# Designing a minibinder against EspC

The target is the excreted virulence factor EspC of Rhodococcus, associated with type VII (ESX) secretion; the sequence here may be one domain of it. Its binding site is a long, mostly helical surface where nonpolar side chains are interspersed with charged ones.

Target sequence: MADTIRADIDELLSLSKDFQGIAGRIGRIDTRSISVGAAEGFPGGAAVVEALAAVESASQRAVSLLADRAWSTSDTIDRVAADYENTDEYFAAGLAQAVPE

Starting binder, 76 residues: SRLEILRRIREELERAAGILEHPEDPVPYLRRAARTSSPDEVAARLARFAERIDEVVEPLARSLDELLDAVVEAAR

Predicted starting complex, target first:
């Protein structure tokens, strides 16, 4: 029983670390390079330049959104795990337990 | 279980990261396409790719928001 609870906490902390890693990986994606080289390679390429700008914009938005959400997920997991270990009764039982109304 | 849901979301984020990392270096794909396609056709393919990014990312972001809410509720 106690070993199972400790294993769940350890897995939560491992997942939090994974989400931090993913957030950092996504956040390091350089979307600004998308348009640089290709535009010079296409004669008469205004439509291509515009389309590459659209890809860059969508990629920048995706990177920001997903990185932010992955960081928030990690931060929330860390708070739940810490509260569980500190036996704060208002936050006890983290993901393993819910208090229904 | 909630742990299994978190593992699956992690896997989906890893797949999304892979997709996003490909746009970092689109030049080889564009150069190959330019051999057989007009500039307008290449632009249309890029526009569809930009739309595809939004179509994949928005549902994943919503799933993450829902997961965060579930994690917070479980902590209560």
């Amino acid at each position: 029983m106690a070993d199972t609870i400790r294993a769940d906490i350890d897995e939560l902390l491992s997942l939090s670390k994974d989400f931090q890693g993913i957030a950092g990986r996504i956040g390091r994606i350089d979307t600004r390079s998308i348009s640089v080289g290709a535009a010079e390679g296409f004669p008469g390429g205004a439509a291509v330049v515009e389309a590459l700008a659209a890809v860059e914009s969508a990629s920048q938005r995706a990177v920001s959104l997903l990185a932010d959400r992955a960081w928030s997920t990690s931060d929330t997991i860390d708070r739940v795990a810490a509260d569980y270990e500190n036996t704060d009764e208002y936050f006890a039982a983290g993901l393993a337990q819910a208090v229904p109304e | 279980s909630r742990l299994e849901i978190l593992r699956r979301i992690r896997e989906e984020l890893e797949r999304a990261a892979g997709i996003l990392e490909h746009p970092e270096d689109p030049v080889p794909y564009l150069r190959r396409a330019a051999r057989t396609s007009s500039p307008d056709e290449v632009a249309a393919r890029l526009a569809r790719f930009a739309e595809r990014i939004d179509e994949v990312v928005e549902p994943l972001a919503r799933s993450l928001d829902e997961l965060l809410d579930a994690v917070v509720e479980a902590a209560r």

All structures and outcomes here are model predictions, not laboratory measurements.

Binder helix 1 initially runs along the target from Glu11 to Ile29, helix 2 lies near target Ile34 and Phe42, and helix 3 stretches from target Phe42 to Val80. Each variant is made from the best design so far, the incumbent, and compared with it. Substitutions are always in the binder.

## Arg10→Thr and Glu14→Gln

Q: What happens when these helix 1 residues lose their charges?

A: The variant underperforms in silico and is dropped. In the incumbent, both residues touch target Ile22, and Arg10 forms a salt bridge with target Asp18. The variant cannot be placed reliably. Threonine's inability to make that bridge may matter, but either substitution could be responsible.

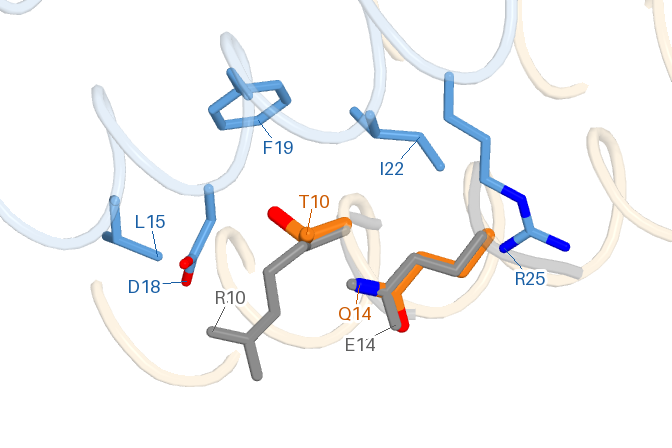
Arg10→Thr and Glu14→Gln, with old side chains gray, new ones orange, and target residues including Asp18 and Ile22 blue. Here and below, any dashes link polar atoms that lie close in one sampled model; only those that persist from model to model count as bonds in the text.

## Leu3→Asn and Ala75→Val

Q: How does the binder respond to a substitution near each end?

A: Predicted affinity falls sharply, so the incumbent stays. Leu3 in helix 1 rests against target Glu11 and Leu12, while Ala75 in helix 3 meets target Val80. No trustworthy pose emerges afterward. Polar asparagine may suit its neighbours poorly, or valine may crowd its site.

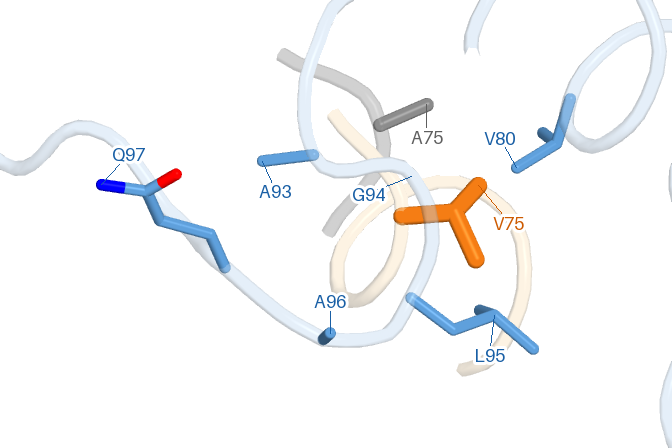
Ala75→Val near target Val80, with the variant overlaid on the earlier design's pose.

## Glu73→Arg

Q: What does reversing this charge on helix 3 do?

A: Predicted affinity is essentially unchanged, and Glu73 stays. Neither side chain makes a lasting contact with the target, which probably explains the indifference.

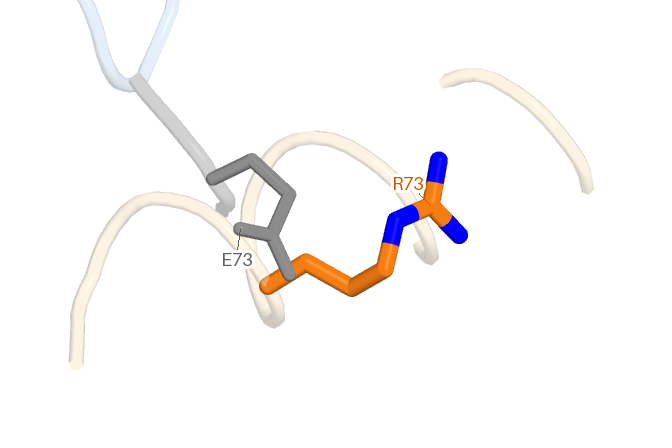
Glu73→Arg, with no target residue near enough to draw.

## Val42→Ala

Q: What follows from trimming this helix 3 valine?

A: The variant performs about as well in silico and is not adopted. Val42 nestles against target Phe42 and Val48, whereas alanine only grazes Val48. Binder Val27 also loses target Gly37. These contacts appear dispensable here.

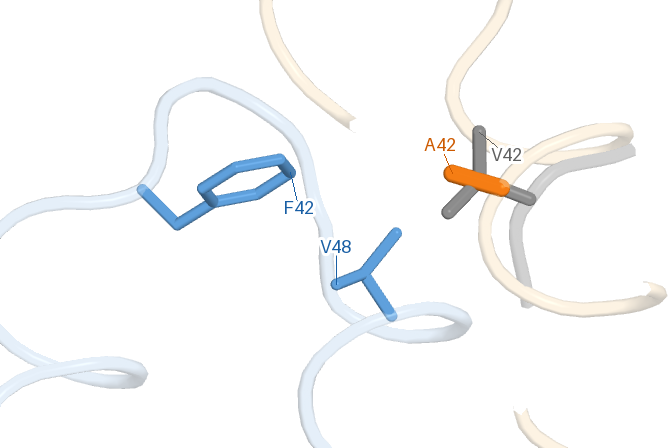
Val42→Ala beside target Phe42 and Val48.

## Ala43→Thr and Val57→Leu

Q: How does helix 3 fare with larger side chains at these positions?

A: The modelled interface deteriorates greatly, and the pair is discarded. Ala43 sits against target Ala47 and Val48, and binder Val57 against target Ala62 and Leu66. The variant has no dependable pose. Extra bulk at either site might prevent the helices from lying close together.

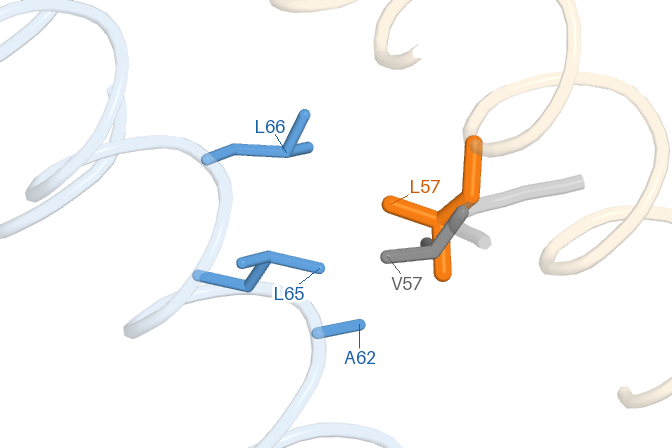
Val57→Leu beside target Ala62, Leu65 and Leu66.

## Ala61→Ser

Q: What does an added hydroxyl do here on helix 3?

A: Predicted affinity holds roughly steady, and the incumbent remains. Serine touches target Leu65 as alanine does, although binder Asp65 stops packing against target Arg69. Its small size probably lets serine fit despite its polarity.

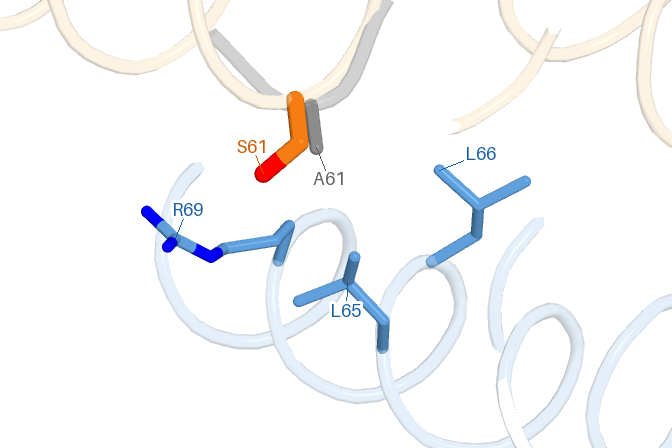
Ala61→Ser near target Leu65, Leu66 and Arg69.

## Leu64→Val

Q: What comes of shortening this helix 3 leucine?

A: Predicted affinity rises, and the variant becomes the incumbent. Both side chains lie against target Arg69. Elsewhere, binder Leu13 gains target Ala70 and binder Val57 gains target Leu65, while binder Leu6, Pro26 and Val27 lose target Phe19, Ile34 and Gly37, respectively. The shorter side chain may let neighbouring residues settle more snugly onto the target helix.

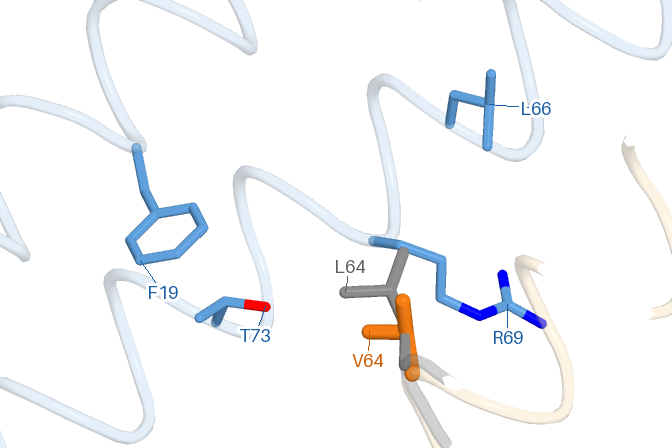
Leu64→Val among target Phe19, Leu66, Arg69 and Thr73.

## Leu20→Ala and Val71→Ile

Q: What happens with less bulk on helix 1 and more on helix 3?

A: The variant underperforms badly in silico and is set aside. Leu20 contacts target Ile29 and Ala62, while binder Val71 only brushes target Val80. The new pose is too uncertain to interpret. Removing leucine could leave a hydrophobic gap, but its effect cannot be separated from that of Ile71.

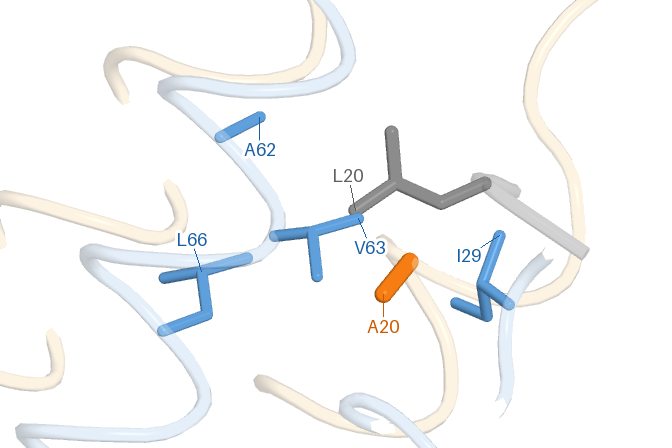
Leu20→Ala near target Ile29 and Ala62, with the variant overlaid on the earlier design's pose.

## Pro26→Tyr and Ala47→Arg

Q: What do an aromatic ring on helix 2 and a positive charge on helix 3 do together?

A: The modelled interface improves, and both substitutions carry forward. Pro26 has no stable target contact in the incumbent, whereas tyrosine lightly touches target Ile34. Binder Ala47 only skims target Ala51; arginine packs against it and forms a salt bridge with target Glu50.

Binder Arg31, Val42 and Leu46 also gain contacts with target loop residues Gly41, Pro43 and Phe42, respectively. Charge pairing and fuller loop coverage may both help, but neither substitution can be credited alone.

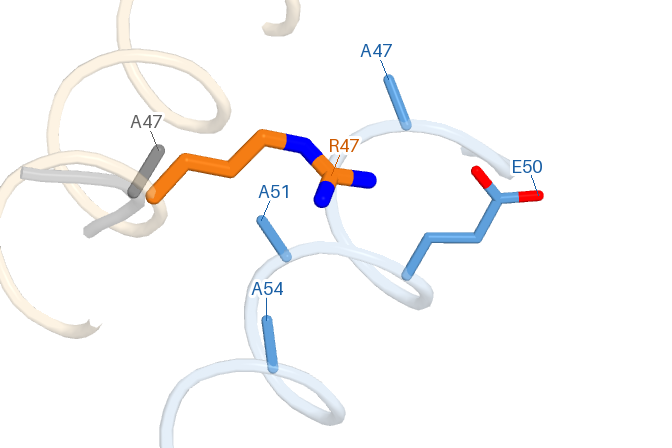
Ala47→Arg near target Glu50 and Ala51.

## Leu6→Phe

Q: How does a ring compare with leucine here on helix 1?

A: The two are about level in silico, so Leu6 stays. Leucine contacts target Leu15 and Ile77; phenylalanine reaches target Leu12, Thr73, Thr76 and Ile77. Nearby binder residues gain contacts too, but binder Ala17 and Asp65 lose packing against target Arg25 and Arg69. The gains and losses may cancel.

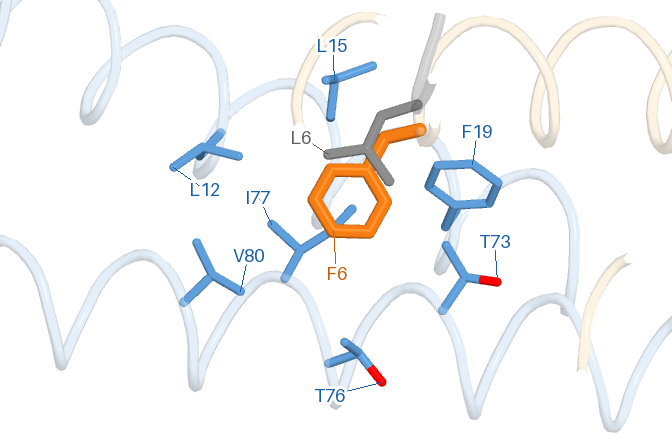
Leu6→Phe among target Leu12, Leu15, Thr73, Thr76 and Ile77.

## Ala50→Thr

Q: What does a branched, polar side chain do at this helix 3 position?

A: Predicted affinity falls, and alanine is retained. Ala50 lies against target Ala54 and Val55; threonine keeps the former but trades the latter for target Ala58. This close, nonpolar patch probably suits a methyl group better than a bulkier side chain whose hydroxyl needs a partner.

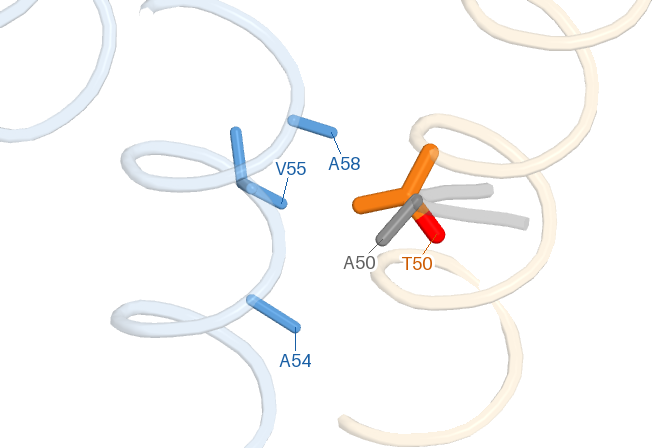
Ala50→Thr facing target Ala54, Val55 and Ala58.

## Val57→Ala

Q: What happens when this helix 3 position shrinks?

A: Predicted affinity barely moves, and Val57 stays. Valine contacts target Ala62, Leu65 and Leu66, while alanine reaches only Ala62. Touching those leucines from this position seems to add little.

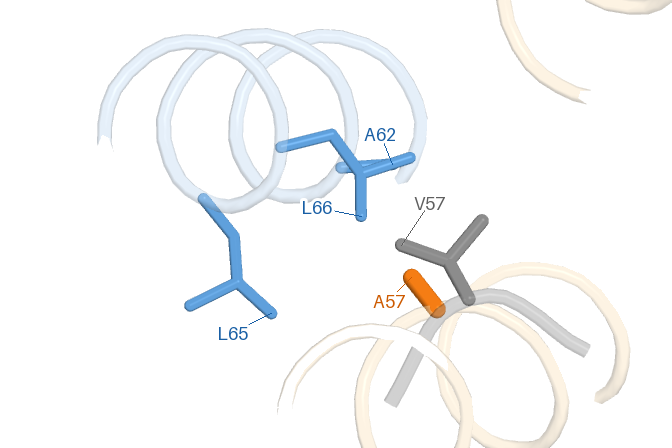
Val57→Ala beside target Ala62, Leu65 and Leu66.

## Leu30→Ala

Q: What follows from cutting this helix 2 side chain to a methyl group?

A: The variant outperforms the incumbent in silico and replaces it. Alanine preserves leucine's contact with target Phe42. Binder Pro23 gains target Ile29 and Ser33, and binder Tyr26 gains target Val55. Meanwhile, binder Arg31 loses packing against target Gly41, and binder Ala34 and Val42 lose target Phe42. Less bulk may allow helix 2 to seat differently.

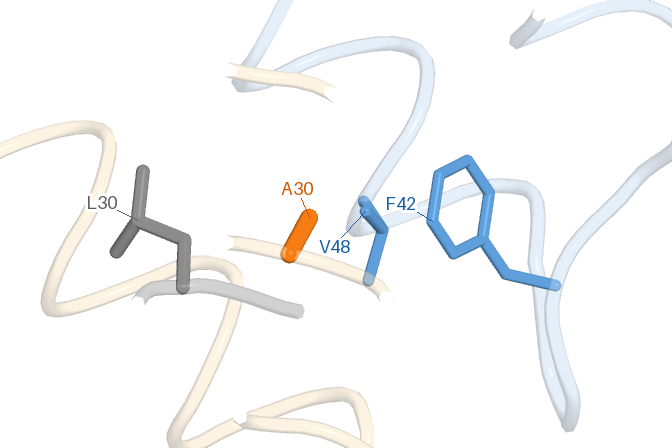
Leu30→Ala near target Phe42 and Val48.

## Arg2→Ile

Q: What does a nonpolar residue do at the start of helix 1?

A: The modelled interface is about as good as before, and Arg2 remains. Arginine has no persistent target contact, and isoleucine merely grazes target Leu12 and Tyr84. Some helix 3 contacts shift, but the position seems too peripheral to matter much.

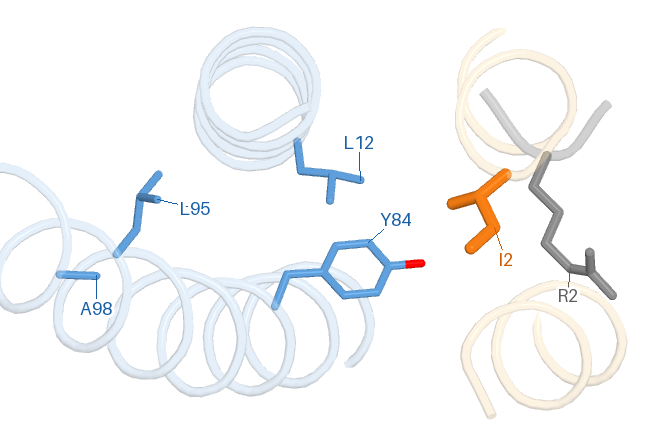
Arg2→Ile near target Leu12 and Tyr84.

## Leu20→Ile

Q: How does moving this helix 1 side chain's branch point affect the design?

A: Predicted affinity stays similar, leaving the incumbent in place. Leucine now contacts target Ser59 and Ala62; isoleucine meets target Ile29, Ala62 and Val63, with mixed gains and losses elsewhere. Comparable hydrophobic volume may be enough here.

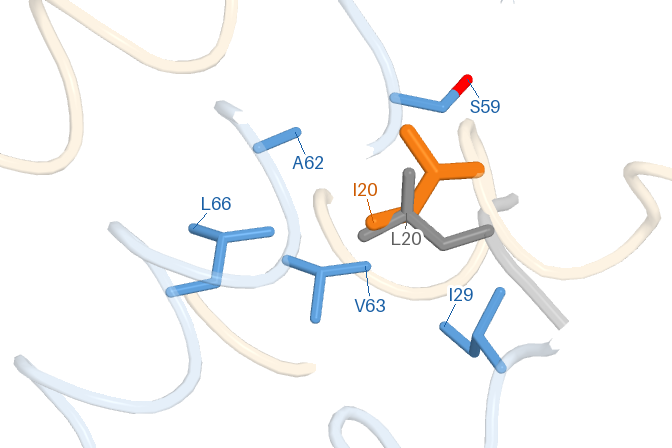
Leu20→Ile among target Ile29, Ser59, Ala62 and Val63.

## Arg31→Lys

Q: How do these positive side chains compare on helix 2?

A: They perform much alike in silico, and Arg31 is kept. Arginine hydrogen-bonds to the backbone of target Gly37 and Gly41, forms a salt bridge with target Glu40 and leans on target Phe42. Lysine keeps only the Phe42 contact, and binder Val27 loses target Gly37. The contacts do not explain why this costs so little.

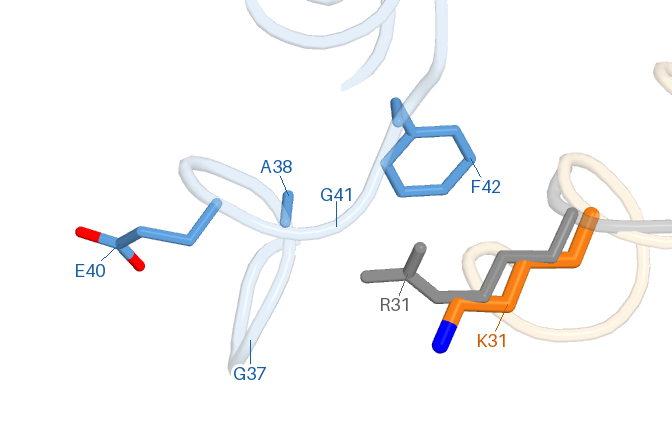
Arg31→Lys near target Gly37, Glu40, Gly41 and Phe42.

## Leu68→Ile

Q: What does different branching do toward the end of helix 3?

A: There is little change in predicted affinity, so Leu68 stays. Leucine spans target Ser72, Thr73 and Thr76, while isoleucine keeps only Ser72; binder Ala43 gains target Val48. Exact packing on this polar patch may be unimportant.

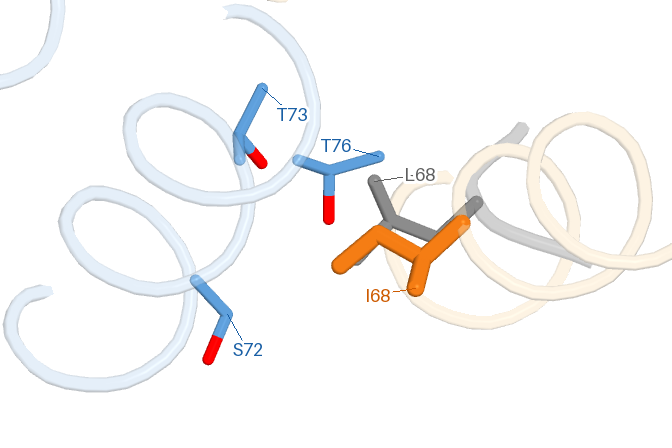
Leu68→Ile beside target Ser72, Thr73 and Thr76.

## The resulting design

The best design carries Pro26→Tyr, Leu30→Ala, Ala47→Arg and Leu64→Val. It far outperforms the starting binder in silico, and its interface is modelled with confidence.

Final sequence: SRLEILRRIREELERAAGILEHPEDYVPYARRAARTSSPDEVAARLRRFAERIDEVVEPLARSVDELLDAVVEAAR

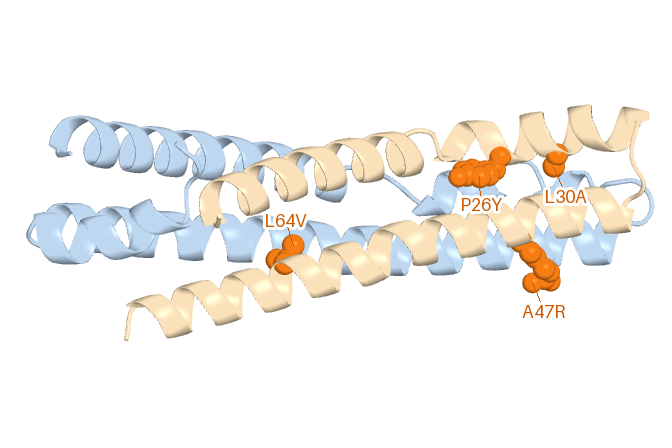
The whole final complex, with the target pale blue, the binder pale orange, and side chains that differ from the start as orange spheres.

## What this target wants from a binder

The predictions favor a long, closely fitted hydrophobic interface. Binder Leu6, Ile9 and Leu13 gather around target Phe19, while binder Leu20, Leu46, Ala50 and Leu60 cover the target helix from Ala51 to Leu66. Binder Arg7, Arg10, Glu21, Asp54 and Asp65 pair with target Glu11, Asp18, Arg25, Arg61 and Arg69, respectively, though none of these bridges is tested alone.

Compact side chains are favored at binder positions 30, 50 and 64: alanine against target Phe42, alanine against target Ala54 and Val55, and valine against target Arg69. Binder Tyr26 and Arg47 are favored as a pair, although the bridge to target Glu50 is absent from the final model. Binder position 20 accepts leucine or isoleucine, and position 31 arginine or lysine.

The predictions argue against threonine at binder position 50. With less certainty, because each comes with another substitution, they also caution against neutralizing Arg10 or Glu14, making Leu3 polar, truncating Leu20, or enlarging Ala43, Val57, Val71 or Ala75. Overall fit appears to matter more than how much of the target any one side chain touches.